# Mutating a minibinder against a DUF1508 domain-containing protein

The target is a DUF1508 domain-containing protein.

Target sequence: MNGSEAMAAKKWIYEVKYTDGEEYAYTAPDGKPKSKKLPTVRVEAENRLNAVVAAARKWGVGWTGVARGVECEIIGPAKKKGDENE

Starting binder sequence: SEEEEELVKELTKVLRRLKSRRQKRAVERIYDKVVEENKGKSSEVTLRALIRRVQRYLDAAEEEED

Here is the predicted structure of the unmutated complex.
Amino acid sequence: MNGSEAMAAKKWIYEVKYTDGEEYAYTAPDGKPKSKKLPTVRVEAENRLNAVVAAARKWGVGWTGVARGVECEIIGPAKKKGDENE
Amino acid sequence: SEEEEELVKELTKVLRRLKSRRQKRAVERIYDKVVEENKGKSSEVTLRALIRRVQRYLDAAEEEED
């Protein structure tokens, strides 16, 4: 150990799956009811909440509406691009 | 961490109080602000701050609805 390096927030790879039905039903900005399929995605995040937020951004939906219908699983630690120290 | 998971569960219970699209969007904006304000701090500190801010928002919003 070469002494203390800069502390970095630990990140994980989450697999986020929508499980509350085949399609996510929501109200579009124009007030009309809509639905869409939400494919399983993988995101880097520090915690489950951040993972859900990141997945929602990929899906193009609001995270508060989808959060109750998703399941998250850590599938591994996040790896830094370019492995600068080792 | 276990503490982070407990805090996420607590927040999830608070989020069940969201009723309208306006409230949902407001909470999403609160999330963005709190995360930015607490950049560089631990996830635990950020999650605790988030829970307090969302609860305060919802308490105020519910008072206005009555």

All structures and outcomes here are computed predictions rather than measurements, and real binding may differ.

## Step 1: L18H

The binder with L18H is predicted to be a far weaker hit than the starting design, which is the template until a variant improves on it. Binder L18, in the loop after helix 1, rests against target T64. With histidine, no reliable binding pose emerges, suggesting that a polar ring is a poor substitute for leucine here.

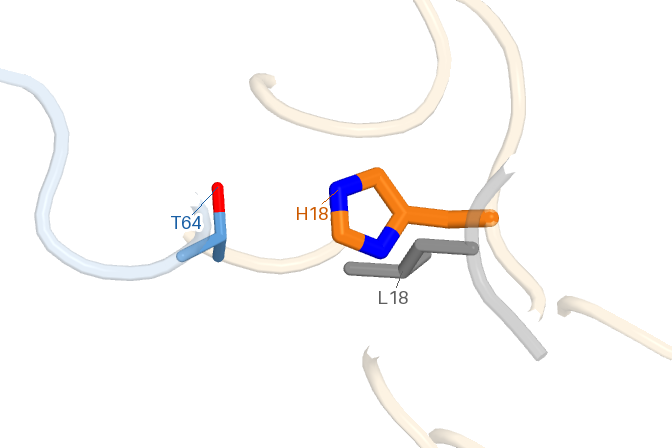
L18H beside target T64, with the old side chain in gray, the new one in orange and the target in blue. These views use one predicted model apiece and draw its polar contacts as dashes; the text follows the consensus of the predictions, so the two can differ.

## Step 2: R16G

Were the binder to take on R16G, the expected result would be essentially no change in binding. Glycine removes a positive charge in helix 1 that lies near target R68, and binder R21 gains a hydrogen bond to the backbone of target A28. The like-charge pairing apparently costs little, and the template keeps R16.

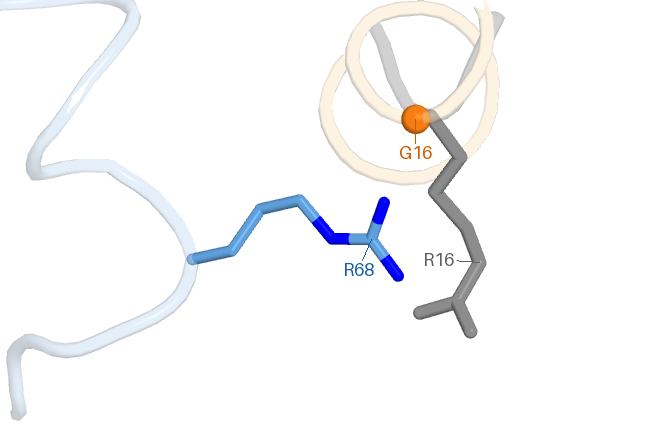
R16G and target R68.

## Step 3: R21S

Carrying R21S, the design is predicted to bind more weakly than the template. Binder R21 in helix 2 lies against target T27, whereas serine makes no lasting contact. The reach of the longer side chain probably matters, and R21 stays.

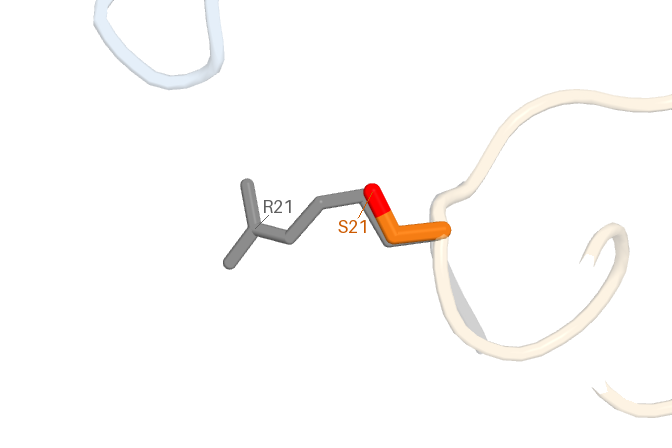
R21S, with the old binder laid onto the new pose and no target residue near enough to draw.

## Step 4: E4Y, R21L, E28P and Y31Q

For E4Y, R21L, E28P and Y31Q, the model expects binding to fall sharply, and the set is dropped. In the template, E28 hydrogen bonds to the backbone of target W63 and T64, while binder Y31 meets target L49, V53 and W63 and hydrogen bonds to N50. The variant has no dependable pose. Losing these side chains, or distorting helix 2 with proline, could be responsible, but no mutation is isolated.

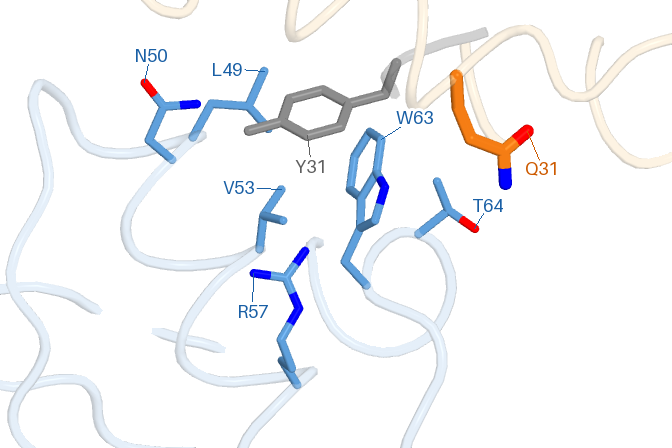
Y31Q with target L49, N50, V53, R57, W63 and T64.

## Step 5: R16D, V27Y, Y31V and L47Y

With R16D, V27Y, Y31V and L47Y, the binder is a much weaker predicted hit than the template, which stands. Binder V27 normally fits against target W63 and T64, and binder L47 in helix 3 grazes target N47 and L49. The variant cannot be placed with confidence, so crowding by the new tyrosines and loss of the Y31 ring are only possible causes.

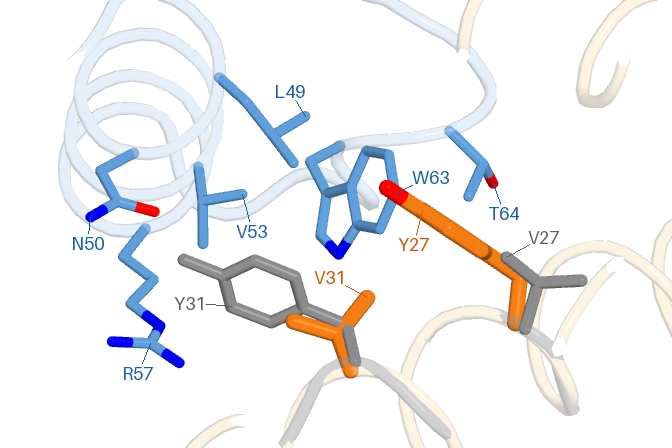
Y31V and V27Y laid onto the earlier pose, near target L49, V53, W63 and T64.

## Step 6: R16A, K24R, D32N and L47F

Adopting R16A, K24R, D32N and L47F would bring a predicted loss of binding, so none is kept. Binder R24 preserves the contact with target T64, and binder F47 sits more fully against target N47 and L49. However, D32N removes a salt bridge to target R57, and binder R21 leaves target T27. The added packing seems insufficient to offset the other changes.

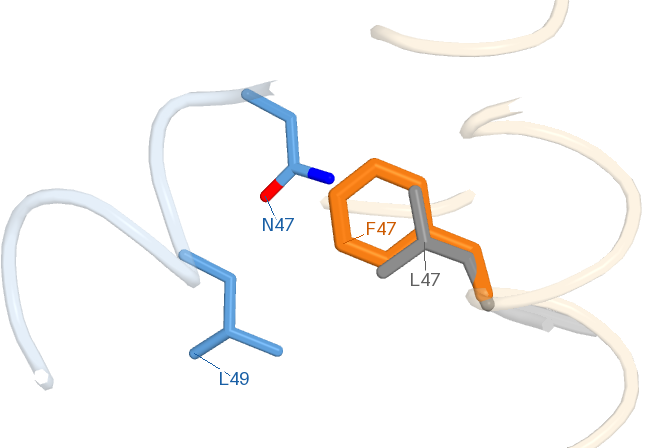
L47F with target N47 and L49.

## Step 7: L47E

Carrying L47E, the design is modelled as a weaker binder than the template and is set aside. Leucine brushes target N47 and L49, while glutamate brushes only L49. This small difference explains little, although a charge beside the nonpolar target L49 may be unfavorable.

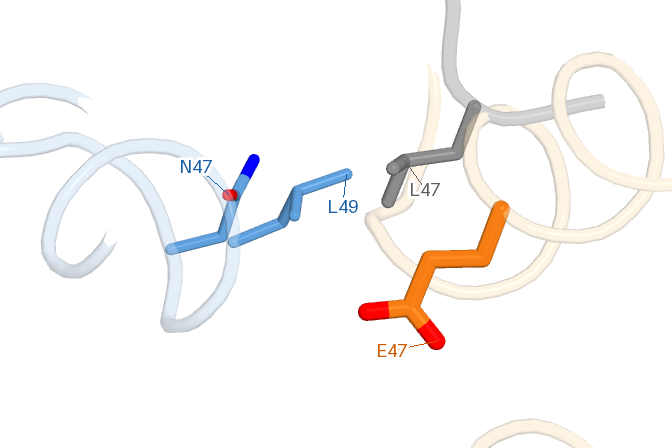
L47E with target N47 and L49.

## Step 8: L11F, Y31S, D32S and L50F

For L11F, Y31S, D32S and L50F, binding is expected to fall, leaving the template unchanged. Both phenylalanines reach target L49 and W63. Binder S31 hydrogen bonds to target W63 but lacks tyrosine's contacts with target L49, N50 and V53. The pose shifts, bringing binder V35 onto target L49 and N50, and the links to target R57 and T27 disappear. Extra aromatic contacts do not appear to replace the original arrangement.

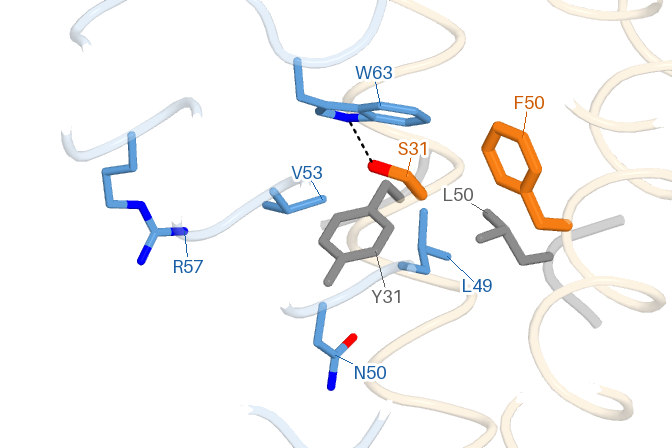
Y31S and L50F with target L49, N50, V53, R57 and W63.

## Step 9: L11T, T12N, S43R and L47Y

The binder with L11T, T12N, S43R and L47Y is computed to be a far weaker hit and is discarded. In the template, L11 covers target L49 and S43 hydrogen bonds to target E46. No trustworthy pose remains. A more polar helix 1 or a bulkier helix 3 could each contribute.

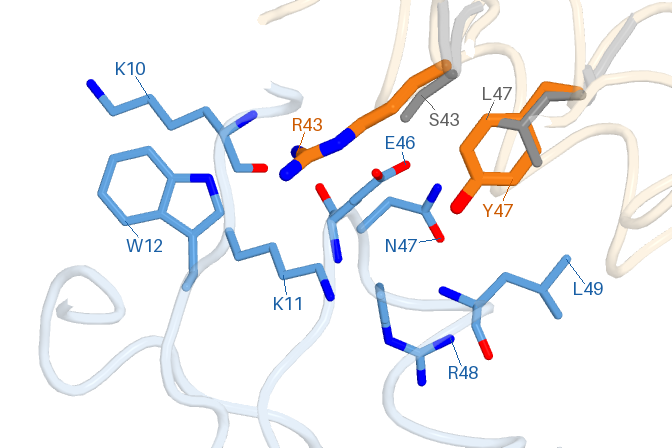
S43R and L47Y laid onto the earlier pose, with target K10 to W12 and E46 to L49.

## Step 10: T12F

Were the binder to take on T12F, the predicted result would be an improvement in binding. Threonine at this helix 1 position has no stable target contact, but phenylalanine lies against target R48 and A67. Binder E5 also gains a salt bridge to target R48. The ring plausibly covers the alanine methyl group and the nonpolar stretch of the arginine. This variant becomes the template.

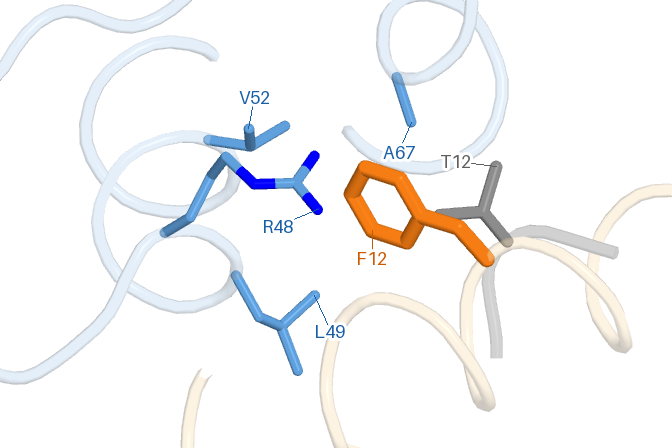
T12F with target R48, L49, V52 and A67.

## Step 11: R21I, E28A and L50F

Carrying R21I, E28A and L50F, the design is expected to bind less well than the new template and is not kept. Binder I21 still touches target T27, and binder F50 reaches target L49 and W63. Alanine, however, cannot make glutamate's hydrogen bonds to target W63 and T64. That is a plausible cost, though binder E5, V8 and L18 also lose contacts.

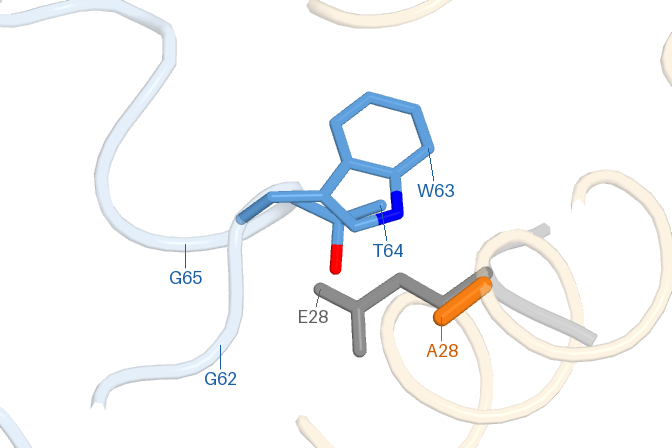
E28A with target G62, W63, T64 and G65.

## Step 12: E4V, K19R and V27I

For E4V, K19R and V27I, the model expects binding to rise, and all three enter the template. Binder E4 only skims target E46, whereas V4 settles against target N47. Binder I27 keeps valine's partners, target W63 and T64, while loop position 19 still makes no steady contact. Better nonpolar packing at position 4 or 27 is a reasonable explanation, but their effects are not separated.

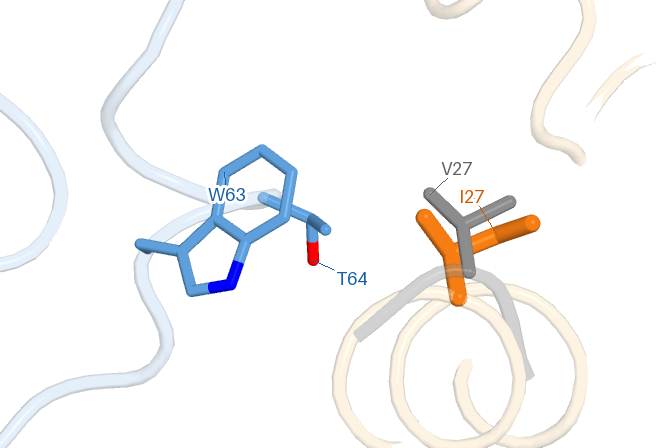
V27I with target W63 and T64.

## Step 13: V8I, L11I, V14L and K24H

With V8I, L11I, V14L and K24H, the binder is a stronger predicted hit and becomes the template. In helix 1, I8 adds target N47 to its contacts with R48 and L49, I11 stays on target L49, and L14 has no steady target partner. In helix 2, H24 adds a hydrogen bond to target T64.

Binder L15 also reaches target T64, and binder D32 recovers a lapsed salt bridge to target R57, while binder V4 and F12 lose some packing. The gain may reflect a better overall fit and cannot be assigned to one mutation.

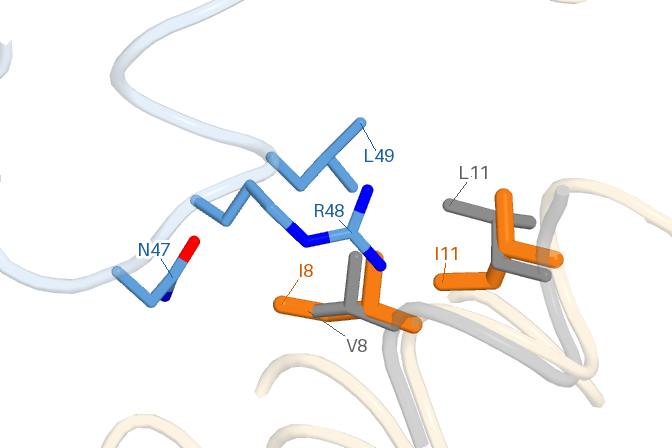
V8I and L11I with target N47, R48 and L49.

## Step 14: L50W

Taking on L50W would cause a large loss of predicted binding, so L50 stays. This helix 3 leucine only lightly touches target L49. Tryptophan reaches target W63, but binder I27 loses that same partner, and binder L18 and Y31 lose target T64 and L49, respectively. The bulky ring probably gains its contact by displacing more useful ones.

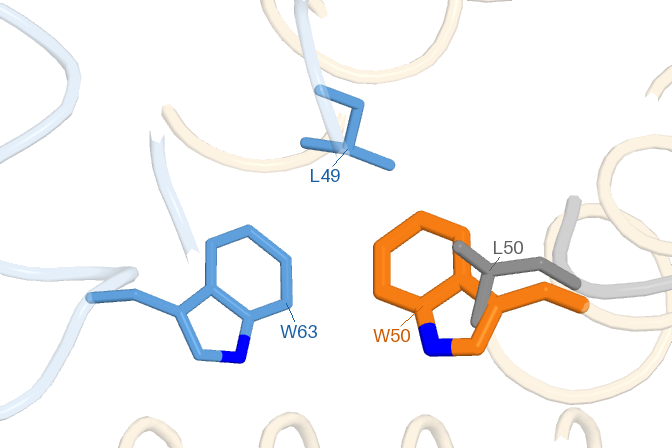
L50W with target L49 and W63.

## Step 15: E5R, I11L, F12N and E28M

Carrying E5R, I11L, F12N and E28M, the design is predicted to bind far more weakly than the template and is dropped. No convincing pose is found, so the cause is uncertain. E5R replaces the salt-bridge partner of target R48 with a like charge, F12N removes the ring on target A67, and E28M removes the carboxylate that engages target W63 and T64.

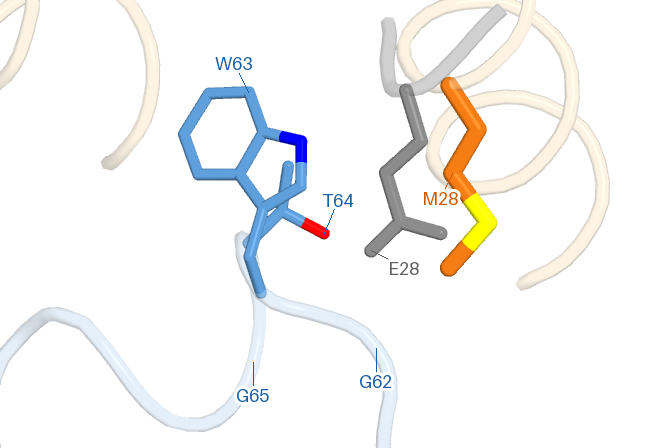
E28M laid onto the earlier pose, with target G62, W63, T64 and G65.

## Step 16: F12M, I27T, D32N and L50M

For F12M, I27T, D32N and L50M, the model expects binding to hold roughly level, and the template is retained. Binder M12 maintains the contact with target A67. Binder T27 gives up target W63 while the flexible M50 picks it up, possibly in compensation. The salt bridge to target R57 is lost, suggesting that it is dispensable in this setting.

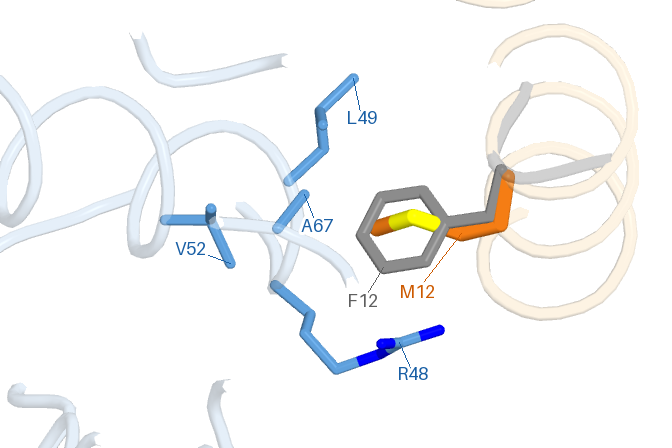
F12M with target R48, L49, V52 and A67.

## Step 17: Q55D

The binder with Q55D is a comparable predicted hit to the template. Neither side chain at this helix 3 position makes a persistent target contact, which probably explains why the added charge matters little. Q55 is kept.

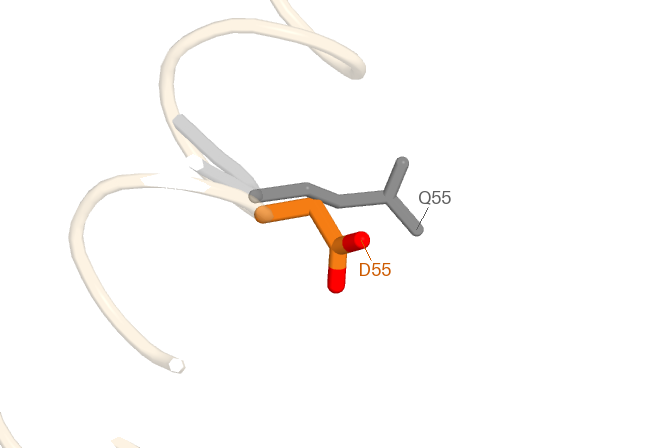
Q55D, with no target residue close enough to draw.

## Step 18: E5D, F12L, I27F and L47I

Were the binder to take on E5D, F12L, I27F and L47I, predicted binding would be about the same, so the template stands. The shorter D5 loses the salt bridge to target R48, but the three hydrophobic replacements keep their predecessors' partners. Binder L15 and R16 now lean on target R68, at the price of bringing like charges together. These gains and losses may balance.

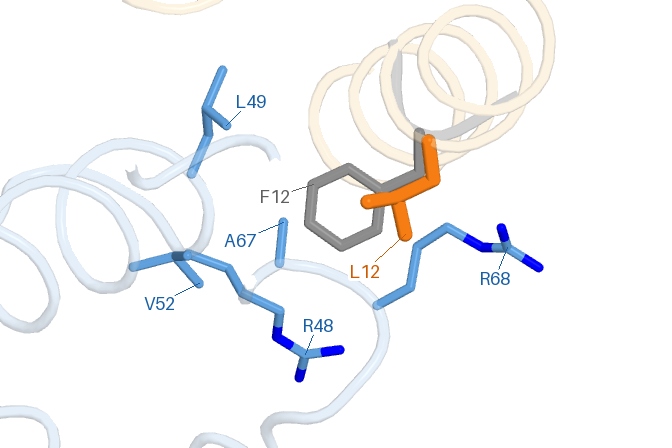
F12L with target R48, L49, V52, A67 and R68.

## Step 19: V4F, E5W, I11V and L18Y

Carrying V4F, E5W, I11V and L18Y, the design is expected to be a much weaker binder and is not adopted. Binder W5 trades the salt bridge to target R48 for packing, V11 stays on target L49, and F4 finds no stable partner. Binder Y18 loses target T64, and binder S43 loses a hydrogen bond to target N47. As with L18H, a ring may fit the loop poorly, although the other mutations could share the cost.

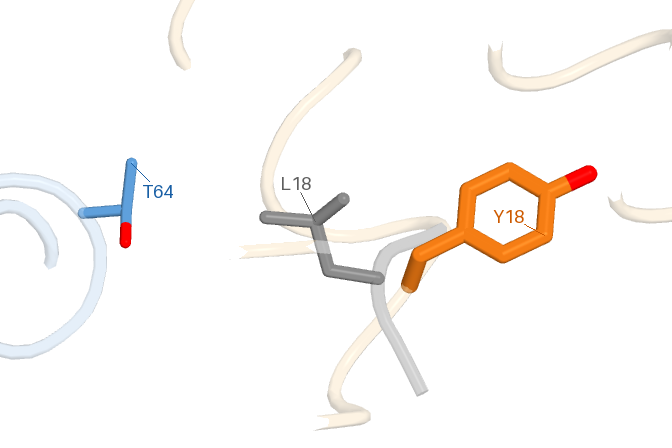
L18Y and target T64.

## The resulting design

The best design is the template from step 13, with far better predicted binding than the start and a confidently modelled interface. It carries E4V, V8I, L11I, T12F, V14L, K19R, K24H and V27I.

Final binder sequence: SEEVEELIKEIFKLLRRLRSRRQHRAIERIYDKVVEENKGKSSEVTLRALIRRVQRYLDAAEEEED

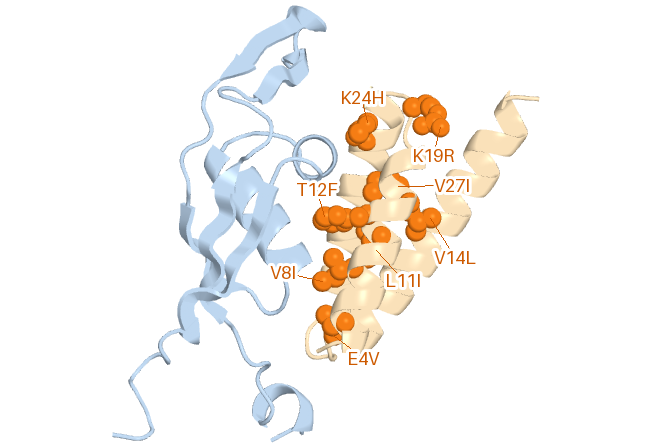
The final complex, with the target in pale blue, the binder in pale orange and side chains that differ from the start as orange spheres.

## What the target wants from a binder

The predictions favor hydrophobic coverage of target L49, W63 and T64, supplied by binder I8, I11, L15, L18, I27 and the ring of Y31. They also favor a sizeable nonpolar residue at binder position 12 against target A67. Phenylalanine helps on its own, and methionine and leucine appear tolerated in combinations. At binder position 21, arginine reaches target T27 and is preferred to serine.

The favored polar contacts include hydrogen bonds from binder E28 to target W63 and T64, H24 to target T64, Y31 to target N50, and S43 to target E46 and N47. Every variant replacing E28 or Y31 fares worse, though always alongside other mutations. The salt bridges from binder E5 to target R48 and from binder D32 to target R57 seem more expendable.

The predictions disfavor histidine, and perhaps other rings, at binder position 18, glutamate at 47 and tryptophan at 50. Overall, they favor added bulk where it extends the interface without dislodging the contacts around target L49, W63 and T64.